Engineer: The target is a probable nicotinate-nucleotide adenylyltransferase from Eubacteriales, possibly just one domain of it.

Its sequence is: MRRAIYGGSFNPIHNDHVKLALQFAEQFELDKVTLIPTHYTPLKDNSHIADGEHRYQMCLLATQGHPKLEVSDIELRREGPSYTADTIAQLMNGEDSLYLIVGADMYMTLDKWHDCQFIFDHVTILVAPRDEVDYDSLNEKYLFYREQYDCRTLIAHQAIGELSSTLVREGIAAGADVSHMIAPRVLDYIRQHDLYQ

The starting design, a 91-residue minibinder, is: MSEEFIKELEEIIEKLEEFLEKLEEEEAREAMRKVIEKAEEVKKNLSAKRLEELFEEANEAVKDIPFKKRAELSDIMTKILRLSEKVKKAE

Predicted starting complex, target first:
């Protein structure tokens, strides 16, 4: 099975997260894209960061009706720091080809991630450039990872959309209409649980 | 070995040739000619190992491809990986 891991806070998951995951599944002929909400230690006044169980549930609601998308709470169930290398190690089964979806900002920092050589040894990196990405900086990192870590990287077609979880949260806190930015079931969930107020 | 796998590789070569025709930069064009030459060599003695070598040749060529066109090359590289996986299962 060709499986991609799509990690993130998903705080909350929004329409561009789902669109990006589907775009990757199509371009790279993936069988599954597994969305994995990260484990967070909330800040003290952290009204803008929903609990992990809420973020997991919102991902489930947002991905309903998309047979190639699935959600795992594997990182939320682990104690201690949530490292992508550990997630990859737990998902390895000898039969799947594993891919890691990263945005341009995350891509720029991969060599600083815990056990990054293990990550590069066991996945192909899928990176989506954005309209505002510095192509020279991306290219410099591409060459560095290729030469120093023998990293396999495939480049997605340019990401679509300008949504962010911050824009969603700010809209909710301001009482603005965010219904065009998130799935209706996710918005209902947010209202039911008074998230992001 | 299956003639179906060889036909799939021929389709990949055709896509590589079409991609080469879109390139204006001589360094990019030369890099892609090397990838196509490797693909023709692999066609003569098809194996999962040799398809992986083709993928690595394409991966090395990426540095010479204008960044805006790399997604198109990644489409073709995806097909190389897919074919390598199919051939490995059949070996």
């Amino acid at each position: 099975m060709r499986r991609a891991i799509y990690g993130g806070s998903f705080n909350p998951i929004h329409n561009d997260h789902v669109k990006l995951a589907l775009q990757f599944a199509e371009q790279f002929e993936l069988d599954k894209v597994t969305l994995i909400p990260t484990h967070y230690t909330p800040l003290k006044d952290n009204s803008h960061i929903a609990d992990g169980e809420h973020r997991y549930q919102m991902c489930l609601l947002a991905t309903q009706g998309h047979p190639k998308l699935e959600v795992s709470d594997i990182e939320l169930r682990r104690e201690g720091p949530s490292y992508t290398a550990d997630t990859i190690a737990q998902l390895m089964n000898g039969e799947d080809s594993l891919y890691l979806i990263v945005g341009a900002d995350m891509y720029m920092t991969l060599d600083k991630w815990h056990d990054c050589q293990f990550i590069f040894d066991h996945v192909t990196i899928l990176v989506a450039p954005r309209d505002e990405v510095d192509y020279d900086s991306l290219n410099e990192k591409y060459l560095f990872y290729r030469e120093q870590y023998d990293c396999r990287t495939l480049i997605a077609h340019q990401a679509i959309g300008e949504l962010s979880s911050t824009l969603v949260r700010e809209g909710i806190a301001a009482g603005a209409d965010v219904s065009h930015m998130i799935a209706p079931r996710v918005l209902d969930y947010i209202r039911q649980h008074d998230l992001y107020q | 070995m299956s003639e179906e796998f060889i036909k799939e590789l021929e389709e990949i070569i055709e896509k590589l040739e079409e991609f080469l025709e879109k390139l204006e930069e001589e360094e990019a064009r030369e890099a892609m000619r090397k990838v196509i030459e490797k693909a023709e060599e692999v066609k003569k003695n098809l194996s999962a190992k040799r398809l992986e070598e083709l993928f690595e040749e394409a991966n090395e060529a990426v540095k010479d491809i204008p960044f805006k066109k790399r997604a198109e090359l990644s489409d073709i590289m995806t097909k190389i990986l897919r074919l390598s996986e199919k051939v490995k299962k059949a070996e």

Where is the site?

Analyst: It spans target helices bearing Gln27, Phe28, Tyr142 and Arg146, strands bearing Arg2, Arg152, Leu154 and Ile155, and loop residues such as Glu29 and His157. The binder meets it with helices 3 and 4. All the structures and binding effects we discuss are computed, and none is measured.

Engineer: The starting design is the current lead. What is the predicted effect of the binder mutations R70L and K79R together?

Analyst: Decline. Both sit in helix 4. Leu70 still rests against the target's Ile155 but cannot make arginine's hydrogen bond to target Asn139. Arg79 keeps the positive charge, yet loses lysine's salt bridge to target Glu29. Either lost polar link could be responsible.

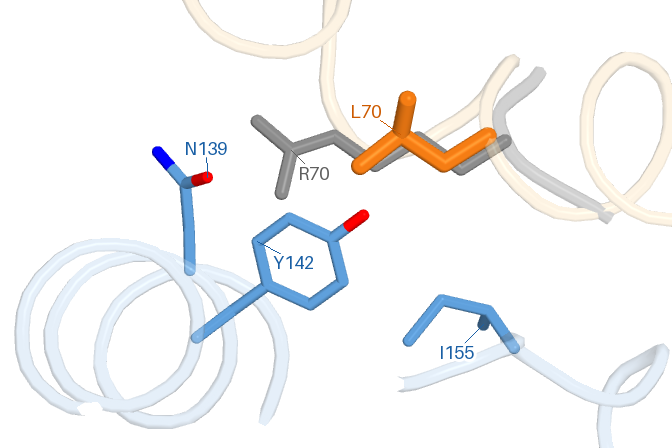
R70L beside target Asn139, Tyr142 and Ile155, with the old side chain gray, the new one orange and target residues blue. The close-ups each come from a single predicted structure, whose polar contacts are dashed; the text goes by what most predictions agree on, which may be fewer bonds.

Engineer: Is A71D with S74L favourable or unfavourable for binding?

Analyst: Unfavourable, by prediction. In helix 4, Asp71 adds hydrogen bonds to the target's Gln27 and His157. Leu74, however, gives up serine's bond to the backbone of target Ile155 and lies against target Ala156 and His157, and the binder shifts. The new bonds apparently do not compensate, though the two effects cannot be separated.

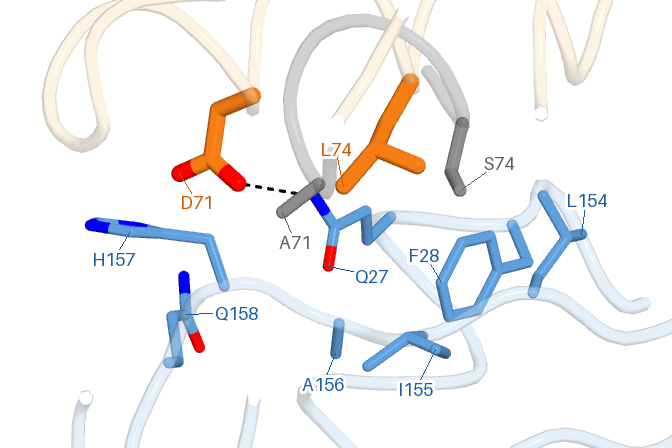
S74L and A71D near target Gln27, Ile155, Ala156 and His157.

Engineer: Is F55L an improvement or a regression over the current lead?

Analyst: A large predicted regression. Phe55, in helix 3, lies against the target's Arg152 and Leu154. With leucine, no reliable binding arrangement emerges. Leucine is also hydrophobic, so this patch probably needs the reach or flat face of the ring.

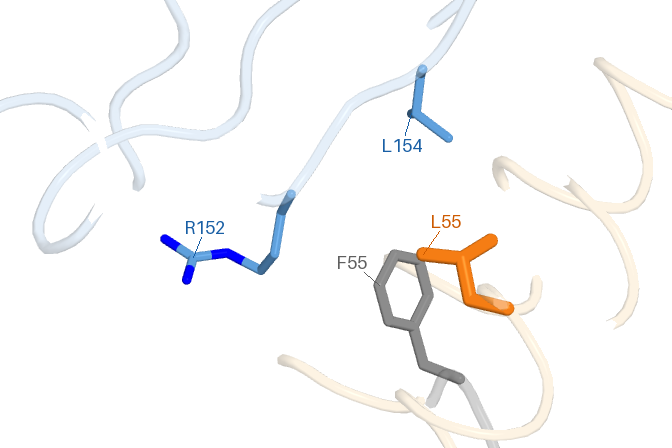
F55L beside target Arg152 and Leu154.

Engineer: Does D75H weaken or strengthen binding?

Analyst: It is predicted to weaken it greatly. Asp75, in helix 4, hydrogen-bonds to the target's Gln27 and His157. A bulkier ring may fit poorly there, but the variant's placement is too uncertain to show what histidine does.

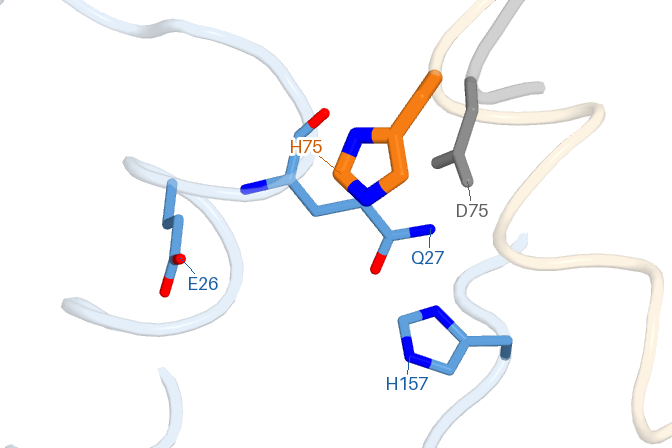
D75H beside target Glu26, Gln27 and His157.

Engineer: Briefly, what is expected from N59V with T78R?

Analyst: A steep decline. Asn59 in helix 3 hydrogen-bonds to target Tyr142, while Thr78 in helix 4 sits against target Phe28 and Glu29. Valine has no polar side-chain group, and arginine brings bulk and positive charge near the target's Arg2. Either could hurt, and there is no dependable model of the complex to decide between them.

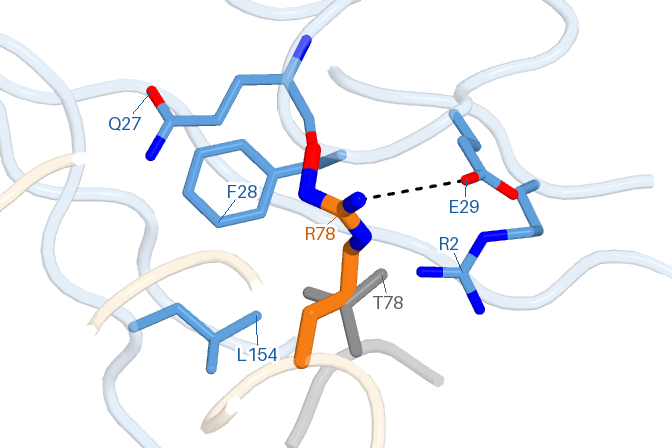
T78R near target Arg2, Phe28 and Glu29.

Engineer: Is N59W alone favourable or unfavourable?

Analyst: Neither; it looks neutral in the prediction, so the current lead stays. Trp59 keeps a hydrogen bond to target Tyr142 and spreads over target Arg146, Asp150, Cys151 and Arg152, while the binder's Lys63 slips away from target Leu143. There is evidently room for a large ring, but the extra contact brings no net gain.

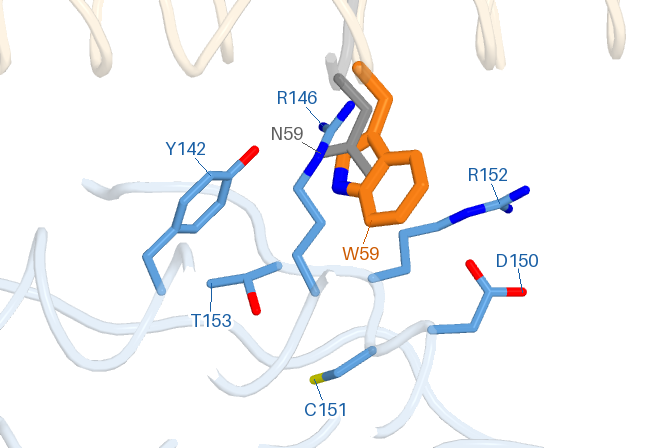
N59W among target Tyr142, Arg146, Asp150, Cys151 and Arg152.

Engineer: Is T78S an improvement or a regression?

Analyst: A predicted improvement, and it becomes the current lead. Ser78 stays against target Phe28 and gains hydrogen bonds to that residue's backbone and to target Arg2. Removing threonine's methyl group plausibly lets the hydroxyl settle closer to these partners.

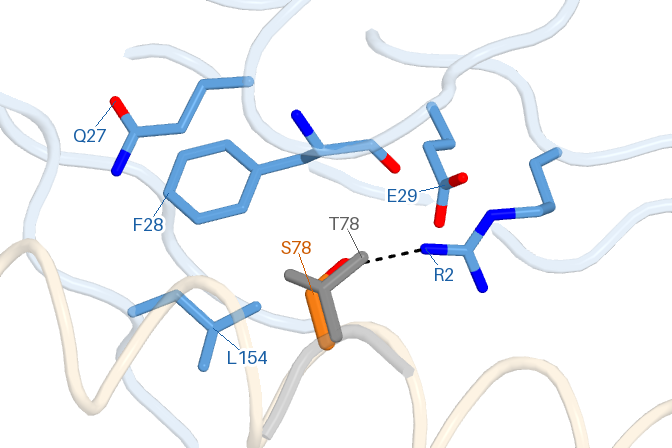
T78S near target Arg2, Phe28 and Glu29.

Engineer: Does K63Y weaken or strengthen binding?

Analyst: It weakens predicted binding. Lys63, in helix 3, only grazes target Leu143. Tyrosine lies against both Leu143 and target Arg146, and hydrogen-bonds to the arginine. Those contacts look useful and do not explain the decline.

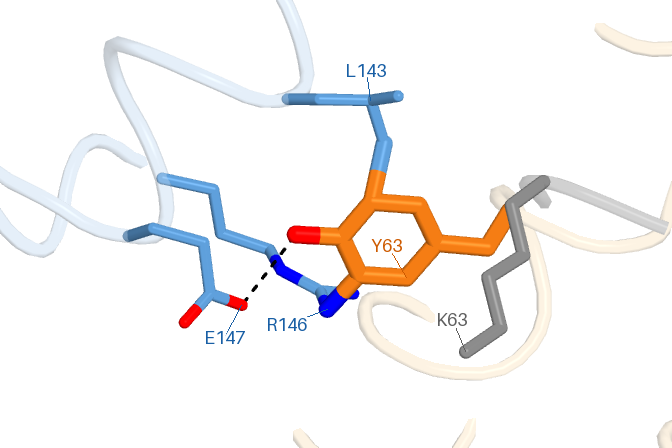
K63Y beside target Leu143, Arg146 and Glu147.

Engineer: What is the computed effect of E11K with E72L?

Analyst: Improvement. Both mutations join the current lead. Position 11, in helix 1, has no lasting target contact before or after, and position 72, in helix 4, just brushes target His157 either way. The binder's Ser78 even loses its bond to the target's Phe28 backbone. The contacts offer no explanation, though a less negative binder is one possible reason.

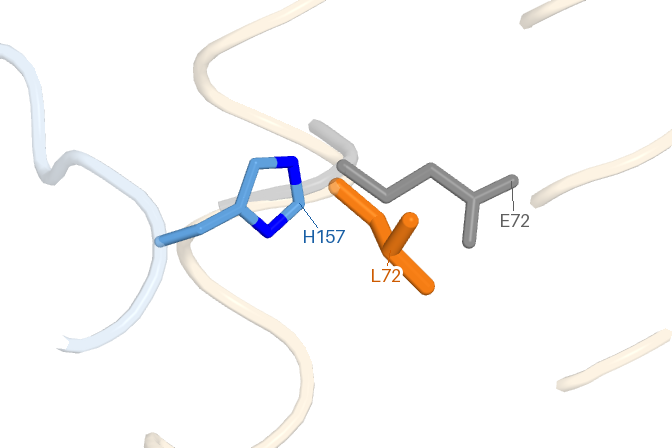
E72L beside target His157.

Engineer: Is S74N favourable or unfavourable?

Analyst: Strongly unfavourable, as modelled. The binder's Ser74 nestles against target Leu154 and Ile155 and bonds to the Ile155 backbone. The asparagine variant cannot be placed with confidence. Since asparagine can also form hydrogen bonds, serine's small size probably matters, which would fit the earlier decline of the variant containing Leu74.

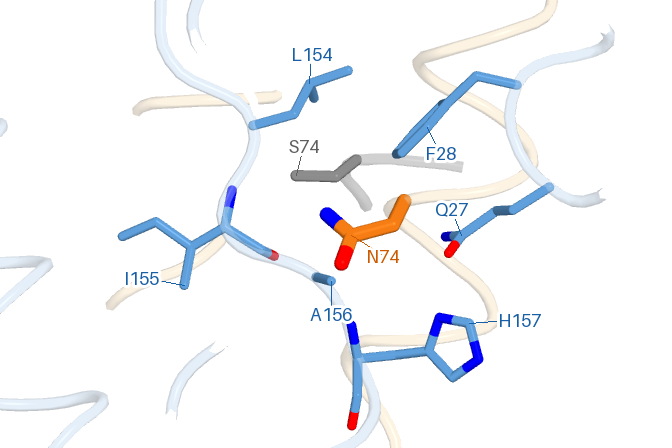
S74N near target Phe28, Leu154 and Ile155.

Engineer: Against the current lead, is S78I an improvement or a regression?

Analyst: A regression in predicted binding. Ile78 touches target Phe28 and Glu29, as threonine does, but lacks serine's hydrogen bond to target Arg2. The binder's Asn59 also loses its bond to target Tyr142. Both branched residues trail serine, suggesting that this spot prefers a small side chain with an unhindered hydroxyl.

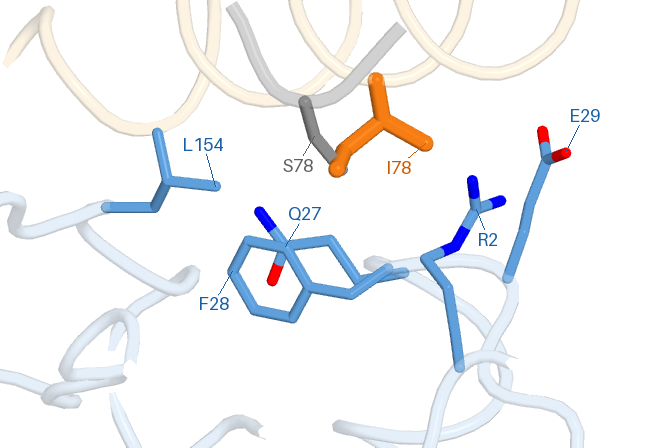
S78I near target Arg2, Phe28 and Glu29.

Engineer: Do N59A and D75S together weaken or strengthen binding?

Analyst: They are predicted to strengthen it greatly, and both enter the current lead. Ala59 gives up asparagine's side-chain contacts and has a backbone hydrogen bond with target Tyr142. Ser75 keeps the bond to target Gln27 and drops the one to target His157. Meanwhile, the binder's Glu56 moves its salt bridge from target Arg152 to Arg146, adding a backbone hydrogen bond there. Smaller side chains may let both helices seat better, but neither mutation can take the credit alone.

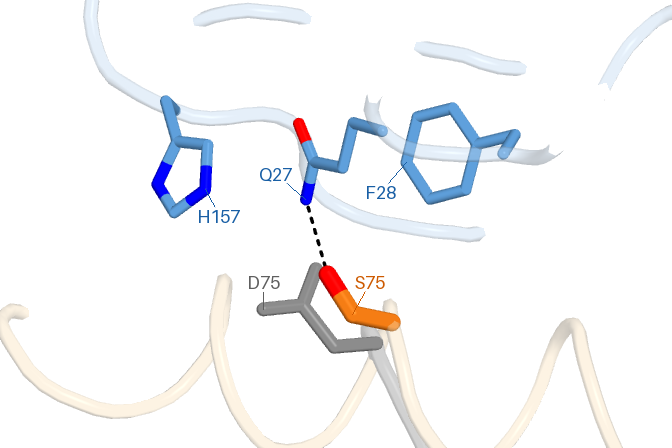
D75S beside target Gln27, Phe28 and His157.

Engineer: How would you sum up E56Y with S75Y?

Analyst: A large predicted decline. In helix 3, Tyr56 trades glutamate's links to target Arg146 for contact with target Arg152 and a bond to the target's Asp150 backbone. Tyr75 loses the bond to target Gln27 and hardly reaches the surface. The binder's Phe67 and Lys68 also lose packing, so the disturbance seems to spread beyond the mutated pair.

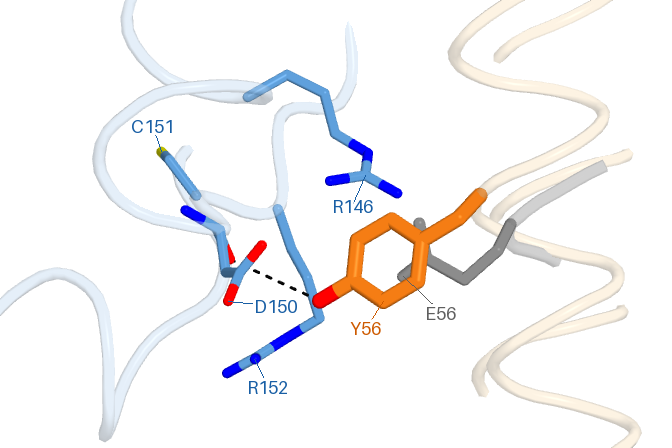
E56Y near target Arg146, Asp150 and Arg152.

Engineer: Is A59Y with A71H favourable or unfavourable?

Analyst: It is expected to be unfavourable. Tyr59 adds packing and hydrogen-bonds to the backbone of target Cys151 and Thr153, while His71 extends onto target Ile155 and Ala156. But binder Glu56 loses its backbone bond with target Arg146, and binder Lys63 leaves target Leu143. The rings may gain contacts at their neighbours' expense, although the neutral Trp59 variant cautions against blaming bulk at 59 alone.

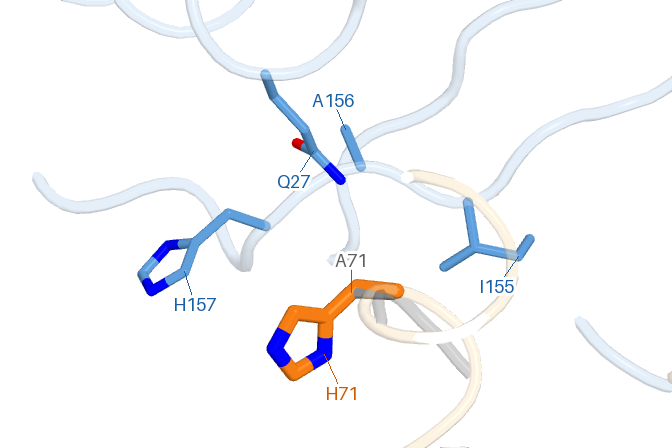
A71H beside target Gln27, Ile155, Ala156 and His157.

Engineer: Is L81K with E85R an improvement or a regression?

Analyst: A severe regression, by prediction, with no trustworthy bound structure. In helix 4 of the current lead, Glu85 forms a salt bridge with target Arg2 and hydrogen-bonds to target Ser97 and Tyr99. Leu81 lightly touches a patch that includes target Arg2 and Arg152. Two new positive charges near those arginines probably replace attraction with repulsion.

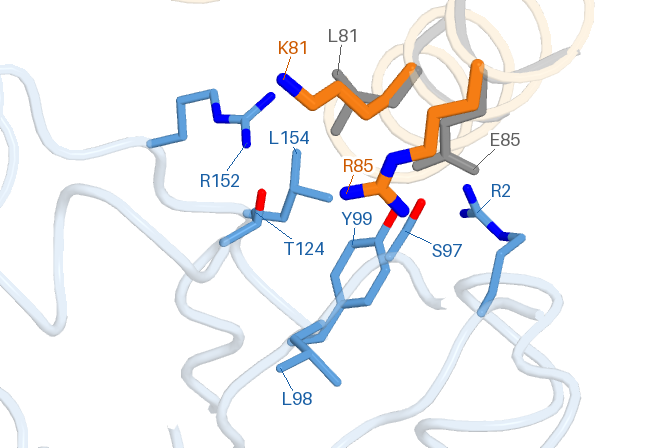
E85R and L81K, laid onto the earlier design's pose, near target Arg2, Ser97, Tyr99 and Arg152.

Engineer: Does V62W with S78Y weaken or strengthen binding?

Analyst: It sharply weakens computed binding. Val62, in helix 3, rests on target Tyr142, and the binder's Ser78 bonds to target Arg2 and the Phe28 backbone. Large rings could crowd either spot, but the variant's position is unresolved, so that remains an inference.

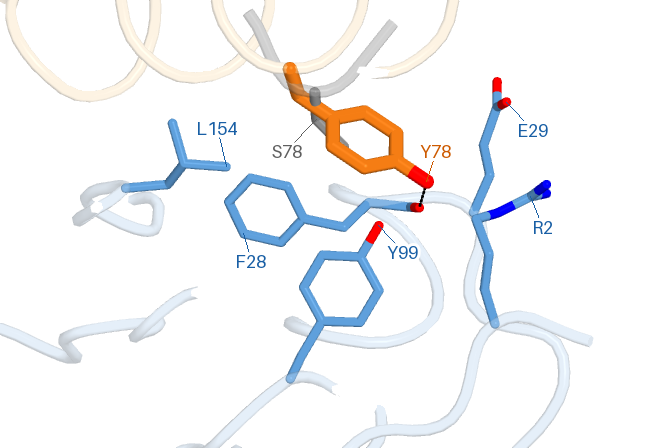
S78Y near target Arg2, Phe28, Glu29 and Tyr99.

Engineer: In short, what follows from E56R with K68L?

Analyst: A large decline in predicted binding. Arg56 loses glutamate's links to target Arg146 and pairs with target Asp150 instead. In helix 4, Leu68 stays against target Tyr135 but loses lysine's salt bridge to target Glu132, and binder Phe67 comes away from target Ile155. The new charge pair seems a poor substitute for the old ones, though each mutation's share is unknown.

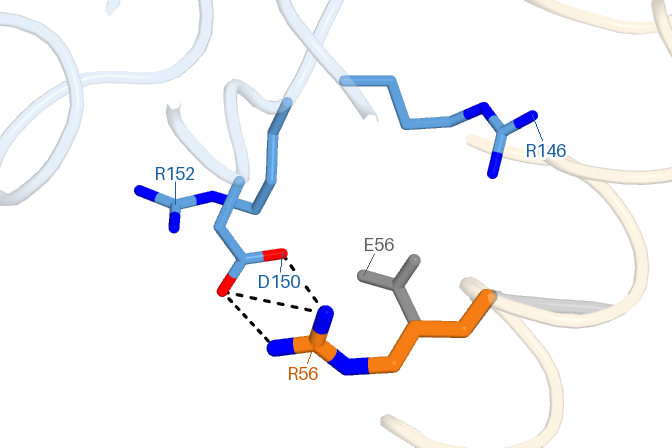
E56R beside target Arg146, Asp150 and Arg152.

Engineer: Which design is best overall?

Analyst: The one carrying E11K, N59A, E72L, D75S and T78S. It is predicted to bind far better than the start, and its interface is modelled with confidence.

Its sequence is: MSEEFIKELEKIIEKLEEFLEKLEEEEAREAMRKVIEKAEEVKKNLSAKRLEELFEEAAEAVKDIPFKKRALLSSIMSKILRLSEKVKKAE

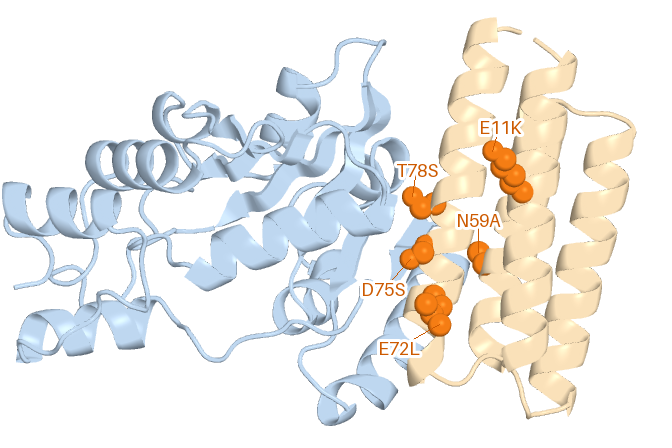
The whole final complex, with the target pale blue, the binder pale orange and side chains that differ from the start as orange spheres.

Engineer: So what does this target want from a binder?

Analyst: The predictions favour hydrophobic anchors and matched charges around a row of small polar residues. Binder Phe55 covers target Arg152 and Leu154, where leucine is a poor replacement. Binder Val62, Phe67 and Met77 add packing, although none is varied alone.

For charge, they favour binder Glu56 and Glu60 facing target Arg146, Glu85 facing target Arg2, Lys68 facing target Glu132, and Lys79 and Arg82 facing target Glu29. Binder Arg70 adds a hydrogen bond to target Asn139.

Along helix 4, they favour serines at 74, 75 and 78, bonding respectively to the target's Ile155 backbone, Gln27 and Arg2. Single mutations support 74 and 78, whereas Ser75 is supported only together with Ala59, as Lys11 is only with Leu72.

They argue against enlarging those serines, placing positive charge opposite the target's arginines, or assuming that a bigger side chain helps simply because it touches more of the target.